The target is a bacterial UPF0033 domain-containing protein: MPADIHCDAELDASGLNCPLPLLKAKLELNRLASGQVLKVIATDAGSQRDFRAFAELAGHQLLREEADQGQYRYWLRKK

The starting binder is an antibody Fv: VH: EVQLVQSGAEVKKPGASVKVSCKASGYTFTDFSMHWVRQAPGQGLEWIGGIYPDDGKTYYRRKFQGRVTMTADTSTSTVYMELSSLRSEDTAVYYCARAPGLGGIVFIAFRYWGQGTLVTVSS VL: DVQVTQSPSSLSASVGDRVTITCRSSQSLQRYEDFYALSWYLHKPGKAPQLLIYDASDRASGVPDRFSGSGSGTDFTLTISSLQPEDFATYYCLQYYNGPLTFGQGTKVEIK

In silico complex, binder last:
């Protein structure tokens, strides 16, 4: 199990419902430089489809997804 | 590679129905919504409605409500749009287009489109 | 329903020109902070529409840098900084703030 993925920023969007986890993540990514990594924590299951679709659309790299015990975690490398 | 392949051109008489298919490949079919957009000759693009294949929920533009039915077959990754009570004004190229969702999704961005299906309604 | 209106309806331009197209919404398209529910498409006869811009100002992956979007609230602009031969087409804005989704009426960019 890969222990740690480097991240340059972290967003805790726990307790927020779709679409807020994605919108807040997009705002945080706007503050990062190309190649930097944002880790996002969410609890809304709908966020999985949102982050997959967003990464594809924007050209960001979804490095890793984790899901356990109602928590979802995403690592996005900014294009 | 994401692909959306539509059924072939149709010629119909007024009052008939048409059913256009859109077969999807290259992605997880139930992760995205599918929308239908048409363009009549000399006109702009017009959104007809959308379906989310995961639960089959549909959303139709009011002017088509009662004449349009969209369905999804997850076993074949295919979406269908059926338009009934056809009129000459329904002559158009019909496109399917993939989006992240309709109701709860922030980014309605039609990145992938089918090739279009010409439906001609002639008296 | 939310209405969007494009201006101009058509324009003539030469390769290399800077082209500006506007889209005005009947109500604000702001969803959250600086995010606006507006996208731009390019459409050529016989081909499917092609996504250029989403969220008013973000280029979709693979779209050339000459395309840019700007604006806020109700007023939005698509700019082509240096028109190329392949850019002669009809351009549409799409609002997705509320259903039903509505396209602008289109702006035809023709060769001068």
């Amino acid at each position: 199990m890969p222990a740690d993925i480097h991240c340059d920023a972290e967003l805790d969007a726990s307790g927020l419902n779709c679409p807020l986890p994605l919108l807040k993540a997009k705002l945080e990514l706007n503050r990062l430089a190309s190649g930097q990594v944002l880790k996002v924590i969410a609890t809304d299951a709908g966020s999985q489809r949102d982050f997959r679709a967003f990464a594809e659309l924007a050209g960001h790299q979804l490095l890793r997804e984790e899901a356990d015990q109602g928590q979802y975690r995403y690592w996005l490398r900014k294009k | 590679e994401v692909q959306l392949v539509q059924s072939g051109a149709e010629v119909k008489k007024p009052g008939a129905s048409v059913k256009v298919s859109c077969k999807a490949s290259g992605y997880t079919f139930t992760d995205f919504s599918m929308h239908w957009v048409r363009q009549a000759p000399g006109q702009g693009l017009e959104w007809i409605g959308g379906i989310y294949p995961d639960d089959g929920k549909t959303y139709y533009r009011r002017k088509f409500q009662g004449r349009v039915t969209m369905t999804a077959d997850t076993s074949t990754s295919t979406v269908y749009m059926e338009l009934s009570s056809l009129r000459s004004e329904d002559t158009a190229v019909y496109y399917c287009a993939r989006a992240p969702g309709l109701g709860g999704i922030v980014f309605i961005a039609f990145r992938y489109w089918g090739q279009g299906t010409l439906v001609t309604v002639s008296s | 329903d939310v209405q969007v209106t494009q201006s101009p309806s058509s324009l003539s331009a030469s390769v290399g020109d800077r082209v500006t197209i506007t889209c005005r919404s009947s109500q604000s398209l702001q969803r959250y902070e600086d995010f606006y529910a507006l996208s731009w498409y390019l459409h050529k006869p016989g081909k499917a529409p092609q996504l250029l811009i989403y969220d008013a100002s973000d280029r979709a992956s693979g779209v050339p840098d000459r395309f840019s979007g700007s604006g806020s609230g109700t007023d939005f602009t698509l700019t082509i900084s240096s028109l190329q031969p392949e850019d002669f087409a009809t351009y549409y804005c799409l609002q997705y703030y509320n259903g039903p989704l509505t396209f602008g009426q289109g702006t035809k960019v023709e060769i001068k």

Residues are numbered sequentially along each chain, not by an antibody convention. All structures and binding outcomes here are computed, and none comes from an experiment.

The site is mostly helical. One stretch of the target presents Pro19, Leu20, Leu22, Leu23 and Leu27 among Lys24 and Lys26. Another presents Ala53, Phe54, Leu57 and Ala58 alongside the charged Arg49, Asp50 and Glu56. In the starting model, CDR-L1 lies against the first stretch, CDR-H1 and CDR-H2 meet the second, and CDR-H3 and CDR-L2 reach both. Each round alters the best design so far, called the parent.

## Round 1: heavy-chain D54W and R98K

With these two substitutions, predicted affinity is lower. Heavy-chain Asp54 forms a salt bridge with target Arg49, which tryptophan only grazes, while lysine at heavy-chain 98 preserves the bridge to target Glu56. Heavy-chain Phe107 also loses contact with target Lys26. The missing charge pair may contribute, but the two substitutions cannot be judged separately. The parent stays.

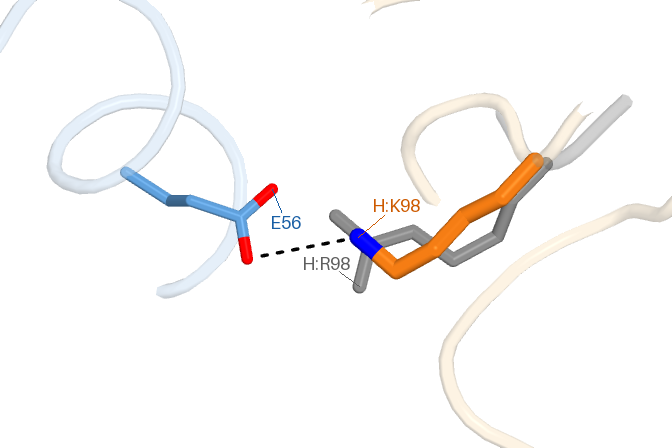
Heavy-chain R98K is shown with the old side chain in gray, the new one in orange and target Glu56 in blue. Only one of the repeated predictions is pictured each time, with dashes for its possible hydrogen bonds; a bond that most other predictions lack is treated as absent in the text.

## Round 2: light-chain Y96S

Light-chain Y96S leaves predicted affinity about the same. Neither tyrosine nor serine at this CDR-L3 position touches the target consistently, which probably makes the ring dispensable, although heavy-chain Ala109 slips off target Leu57. The substitution is not kept.

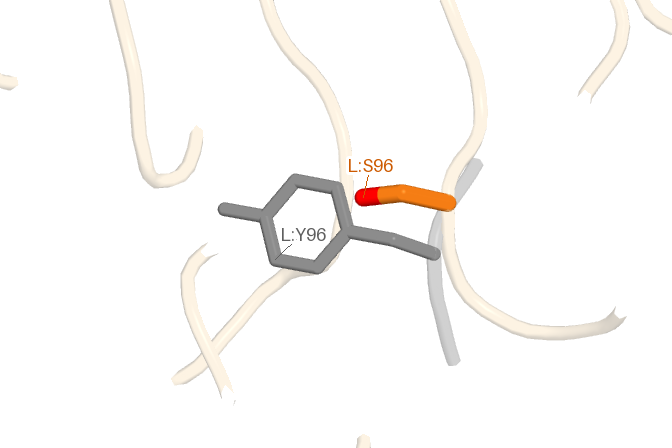
Light-chain Y96S has no target residue near enough to be drawn.

## Round 3: heavy-chain I105Y

The I105Y variant is predicted to bind about as well as the parent. This CDR-H3 position makes no lasting contact with either side chain, so the larger ring seems to add little. Light-chain Tyr32 picks up target Leu27 without evident benefit, and the parent stands.

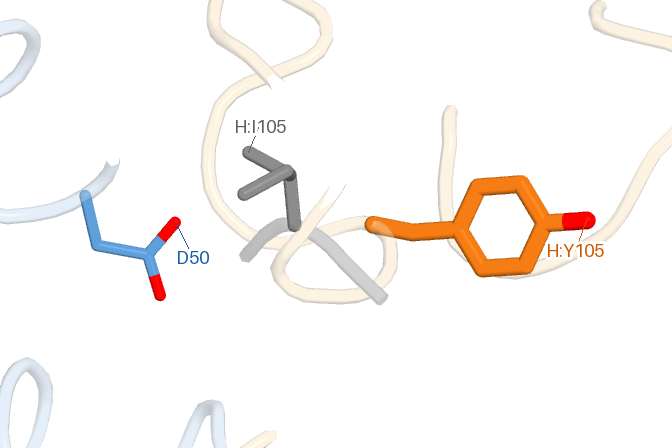
Heavy-chain I105Y is shown with target Asp50.

## Round 4: heavy-chain Y52K

Predicted affinity is higher with Y52K, in CDR-H2. Neither the tyrosine nor the lysine holds a steady contact with the target. Elsewhere, heavy-chain Thr30 gains a backbone hydrogen bond to target Arg49, and light-chain Tyr32 meets target Leu27. The effect may be indirect, as the contacts do not clearly explain it. This variant becomes the parent.

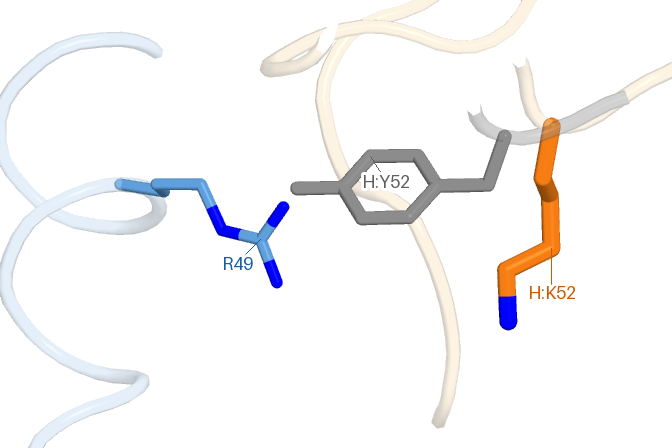
Heavy-chain Y52K is shown with target Arg49.

## Round 5: heavy-chain P100L

P100L makes little difference to predicted affinity. In CDR-H3, the proline rests on target Ala53, and leucine extends that contact to target Leu57. Heavy-chain Tyr112 gains a hydrogen bond to target Glu56, but heavy-chain Thr30 and Asp54 release target Arg49, and heavy-chain Phe107 leaves target Phe54. Gains and losses plausibly cancel, and the parent is unchanged.

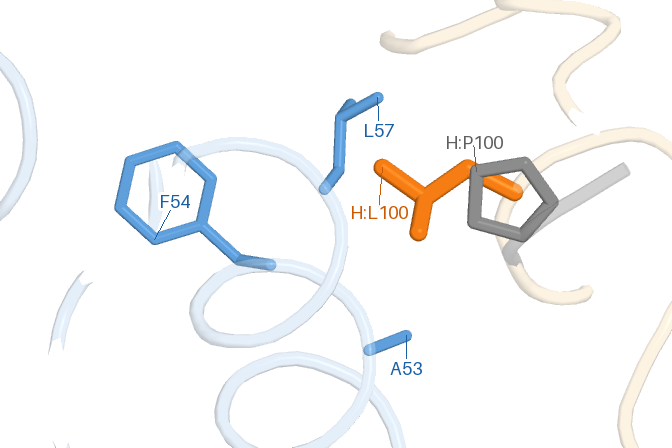
Heavy-chain P100L appears with target Ala53, Phe54 and Leu57.

## Round 6: heavy-chain A109E

With A109E, the antibody is predicted to bind worse. Both side chains at this CDR-H3 position lie against target Leu57, but a leucine cannot compensate a carboxylate for the water it sheds, which may explain the penalty. Heavy-chain Tyr112 gains target Glu56, while contacts with target Leu27, Arg49 and Phe54 drop out elsewhere. Alanine stays.

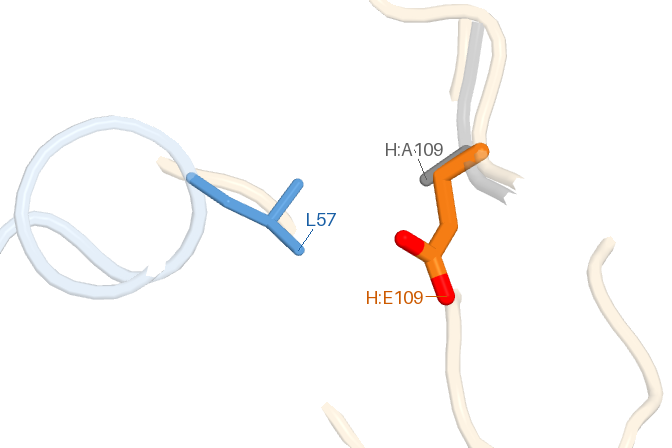
Heavy-chain A109E is shown with target Leu57.

## Round 7: heavy-chain L102A and I105F

Together, L102A and I105F leave predicted affinity roughly level. Heavy-chain Leu102 touches target Arg49 and heavy-chain Ile105 now touches target Pro19, whereas neither replacement holds a contact. Heavy-chain Phe107 gains target Leu23, and CDR-L1 trades some contact with target Leu27 for Pro19, perhaps compensating. Neither substitution is carried forward.

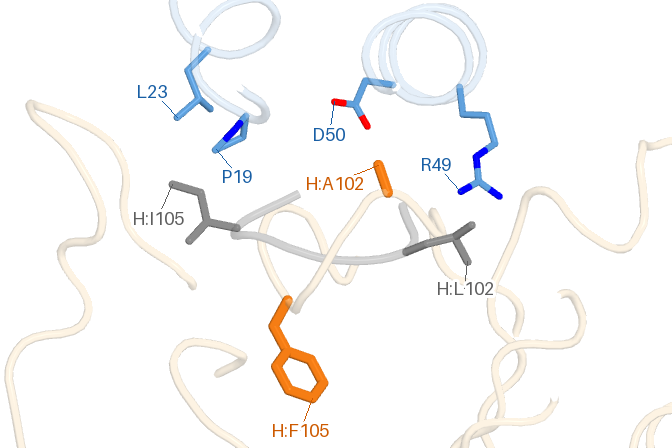
Heavy-chain L102A and I105F appear with target Pro19, Leu23, Arg49 and Asp50.

## Round 8: heavy-chain P100L and light-chain Y54F

This pair is predicted to bind better. Light-chain Tyr54, a framework residue, touches only target Leu57 in the parent, while phenylalanine reaches target Phe54, Leu57 and Ala58. Removing the hydroxyl may let the ring settle into this nonpolar patch. Heavy-chain Leu100 keeps the proline's contact with target Ala53 and adds target Arg49 and Asp50.

Elsewhere, heavy-chain Tyr112 hydrogen bonds to target Glu56 and light-chain Arg59 makes a backbone hydrogen bond to target Lys79, while other heavy-chain contacts with target Arg49 disappear. Since P100L alone is neutral on the same parent, the gain points to Y54F, by itself or in cooperation with the leucine. Both enter the parent.

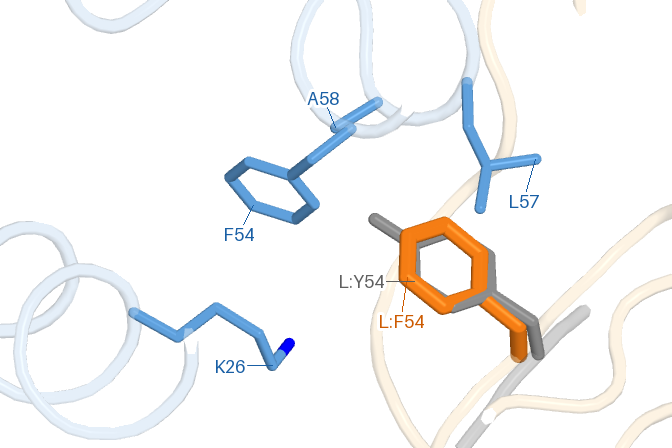
Light-chain Y54F is shown with target Lys26, Phe54, Leu57 and Ala58.

## Round 9: heavy-chain A109I

Predicted affinity holds about steady with A109I. Like alanine, isoleucine sits against target Leu57, and the surrounding shifts include a hydrogen bond from light-chain Tyr32 to target Lys24. Tolerance of this larger side chain suggests that glutamate's problem here is charge more than size. The parent keeps alanine.

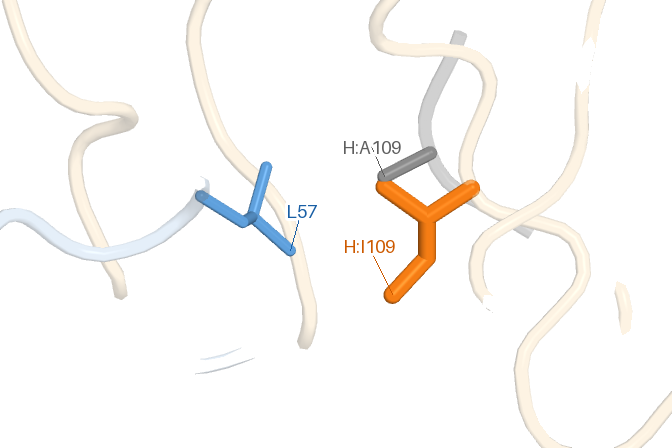
Heavy-chain A109I is shown with target Leu57.

## Round 10: light-chain Y32S

Y32S gives a lower predicted affinity. The tyrosine in CDR-L1 lies across target Leu23 and Leu27, whereas serine makes no stable contact. Light-chain Glu33 and Phe35 also lose target Leu27, although light-chain Asp34 moves against it. Serine is probably too small to cover these leucines, and tyrosine is retained.

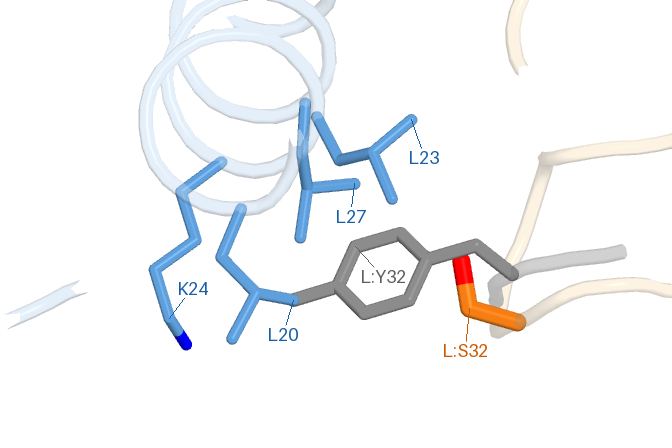
Light-chain Y32S appears with target Leu20, Leu23, Lys24 and Leu27.

## Round 11: heavy-chain G101R

The G101R variant is predicted to bind much like the parent. Where glycine in CDR-H3 has no steady contact, arginine forms a salt bridge with target Asp50 but also approaches the positive target Arg49. Repulsion may offset attraction, a reason to check a new charge against all its neighbors. Glycine stays.

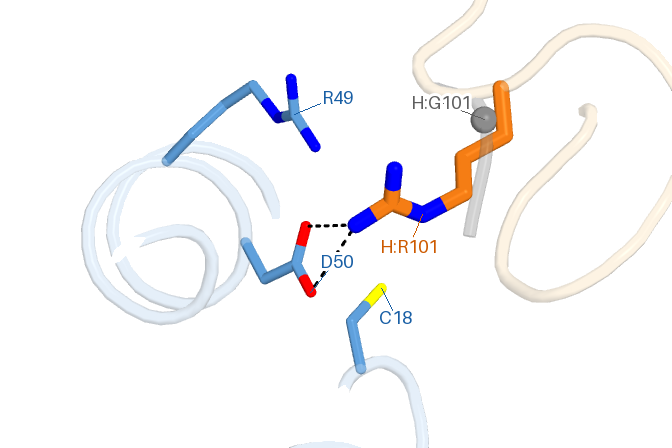
Heavy-chain G101R is shown with target Cys18, Arg49 and Asp50.

## Round 12: heavy-chain L102V and light-chain F35E

Predicted affinity is far lower with this pair. Heavy-chain 102 changes little, going from no steady contact to brushing target Arg49. Light-chain Phe35 in CDR-L1 covers target Lys26 and Leu27, while glutamate touches target Leu23 and forms a salt bridge with that lysine. Exchanging a ring for a charge among leucines is the likelier cause despite the new bridge, though neither substitution is tested alone. Both are dropped.

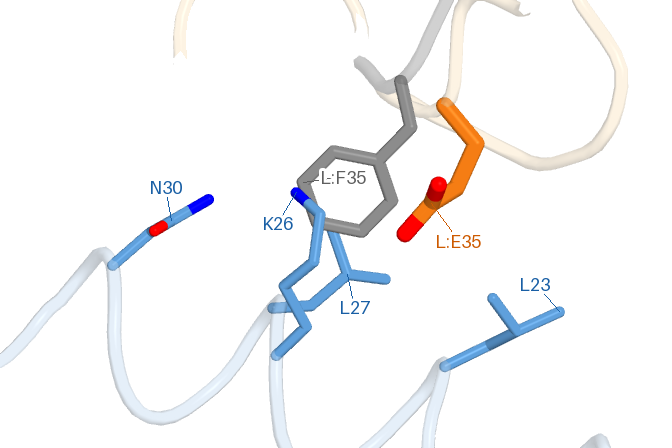
Light-chain F35E appears with target Leu23, Lys26, Leu27 and Asn30.

## Round 13: light-chain R31Y

With R31Y, the design is predicted to bind better. The arginine in CDR-L1 has no consistent contact, and tyrosine only skims target Leu23, while light-chain Asp55 settles against target Lys26. Removing a positive charge near a lysine-bearing helix might help, but these small contact changes leave the cause uncertain. The substitution joins the parent.

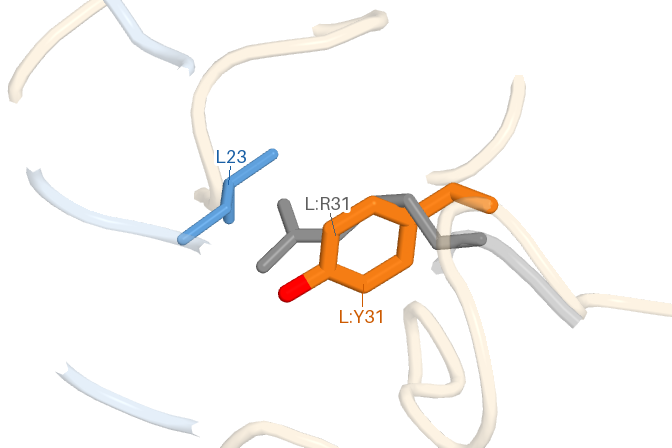
Light-chain R31Y is shown with target Leu23.

## Round 14: heavy-chain F107L

F107L leaves predicted affinity essentially unchanged. The phenylalanine in CDR-H3 contacts target Leu22 and Phe54, whereas leucine turns to target Leu57, and heavy-chain Ile105 loses target Pro19. One hydrophobic contact appears able to stand in for another. The parent keeps phenylalanine.

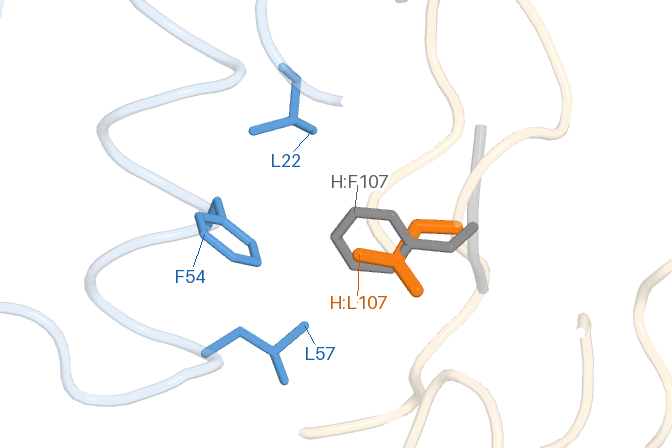
Heavy-chain F107L appears with target Leu22, Phe54 and Leu57.

## Round 15: light-chain Y32Q

The Y32Q variant is predicted to bind far worse. Glutamine keeps the tyrosine's contact with target Leu23 but not with target Leu27, which light-chain Glu33 also loses. Together with serine, this suggests that a broad ring suits the surface better than a smaller polar group. The contacts do not explain why glutamine costs so much. Tyrosine stays.

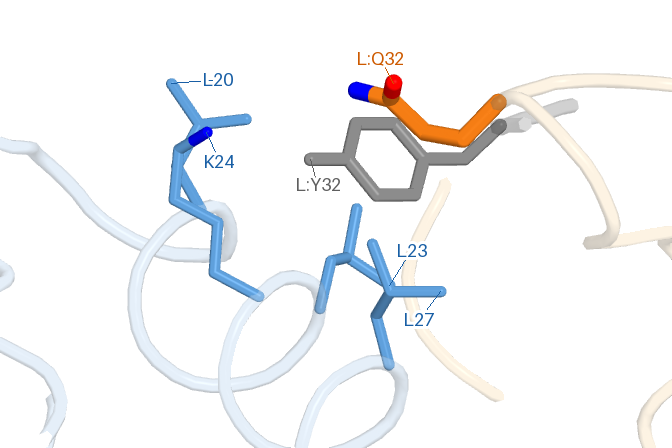
Light-chain Y32Q is shown with target Leu20, Leu23, Lys24 and Leu27.

## Round 16: heavy-chain Y112G

Predicted affinity is about the same after Y112G. The tyrosine in CDR-H3 lies against target Glu56 and hydrogen bonds to it, and glycine does neither. Among other shifts, heavy-chain Leu100 gains target Glu56 and Leu57, which may make up the loss. The substitution is not kept.

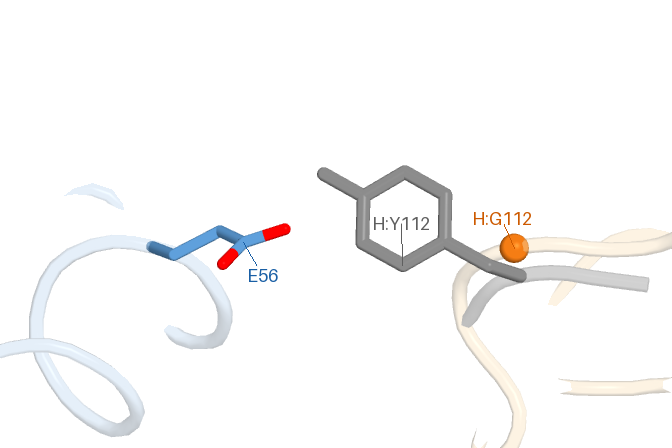
Heavy-chain Y112G is shown with target Glu56.

## Round 17: heavy-chain L100M and light-chain F54L

These substitutions give a far lower predicted affinity. Methionine at heavy-chain 100 keeps target Ala53 and trades target Arg49 for Phe54. Leucine at light-chain 54 retains target Leu57 but gives up target Phe54 and Ala58. Light-chain packing on target Leu23 and Lys26 also thins, though light-chain Asp58 gains a salt bridge to target Lys79. A need for the ring would fit round 8, but methionine may share the blame. The parent stands.

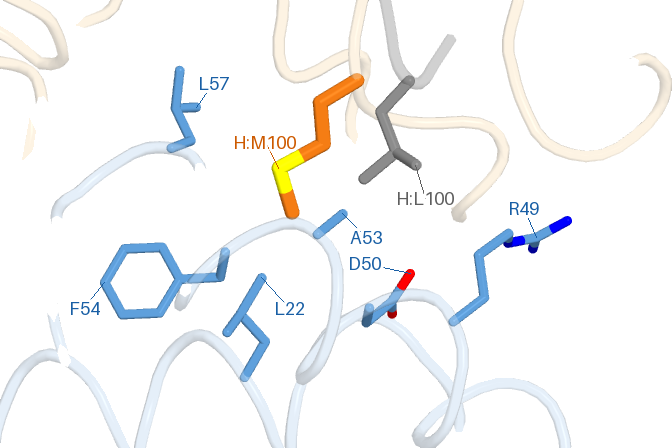
Heavy-chain L100M appears with target Leu22, Arg49, Asp50, Ala53, Phe54 and Leu57.

## Round 18: heavy-chain I105Y and light-chain D58Y

This combination is predicted to bind worse. Heavy-chain 105 loses contact with target Pro19, and light-chain 58 in CDR-L2 exchanges a salt bridge with target Lys26 for a hydrogen bond to target Asn30. Light-chain Asp55 also stops packing against that lysine. The neutral result for I105Y in round 3 casts suspicion on the lost bridge, although that round uses a different parent. Neither substitution is kept.

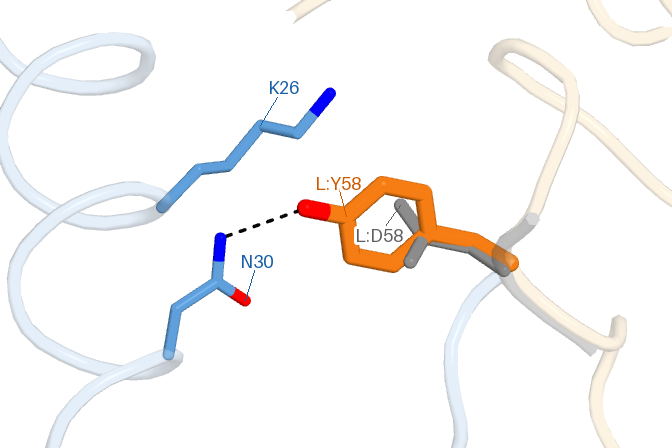
Light-chain D58Y is shown with target Lys26 and Asn30.

## The best design and what the target favors

The best design comes from round 13 and is predicted to bind far better than the start: VH: EVQLVQSGAEVKKPGASVKVSCKASGYTFTDFSMHWVRQAPGQGLEWIGGIKPDDGKTYYRRKFQGRVTMTADTSTSTVYMELSSLRSEDTAVYYCARALGLGGIVFIAFRYWGQGTLVTVSS VL: DVQVTQSPSSLSASVGDRVTITCRSSQSLQYYEDFYALSWYLHKPGKAPQLLIFDASDRASGVPDRFSGSGSGTDFTLTISSLQPEDFATYYCLQYYNGPLTFGQGTKVEIK

It carries heavy-chain Y52K and P100L with light-chain R31Y and Y54F.

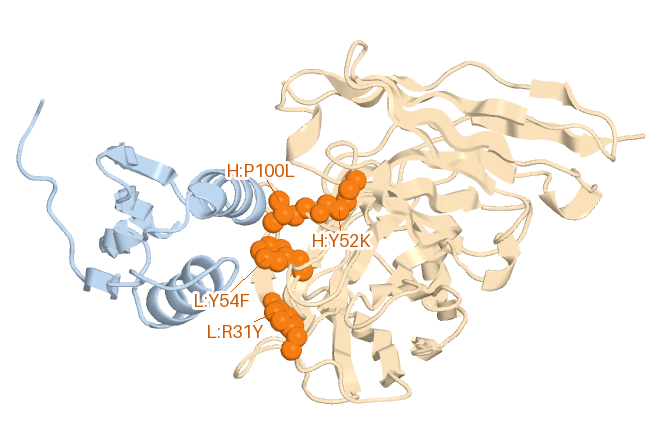
The final complex shows the target in pale blue and the binder in pale orange, with side chains that differ from the start as orange spheres.

The predictions favor aromatic cover for the target's nonpolar helical surfaces: light-chain Tyr32 and Phe35 over target Leu23 and Leu27, and light-chain Phe54 against target Phe54, Leu57 and Ala58. The evidence is most direct for light-chain Tyr32, since the other two change only in pairs. The favored model also places light-chain Asp55 and Asp58 at target Lys26, and heavy-chain Arg98 at target Glu56. Heavy-chain Lys52 and light-chain Tyr31 raise predicted affinity despite little direct contact.

CDR-H3 supplies hydrophobic contacts with more latitude, accepting proline or leucine at heavy-chain 100, phenylalanine or leucine at 107, and alanine or isoleucine at 109. The predictions argue against replacing the light-chain contact rings with smaller or charged side chains, putting an acid against target Leu57, and probably removing an acidic partner of target Lys26. They show no reward for a new salt bridge that comes beside a like charge or at the expense of aromatic packing.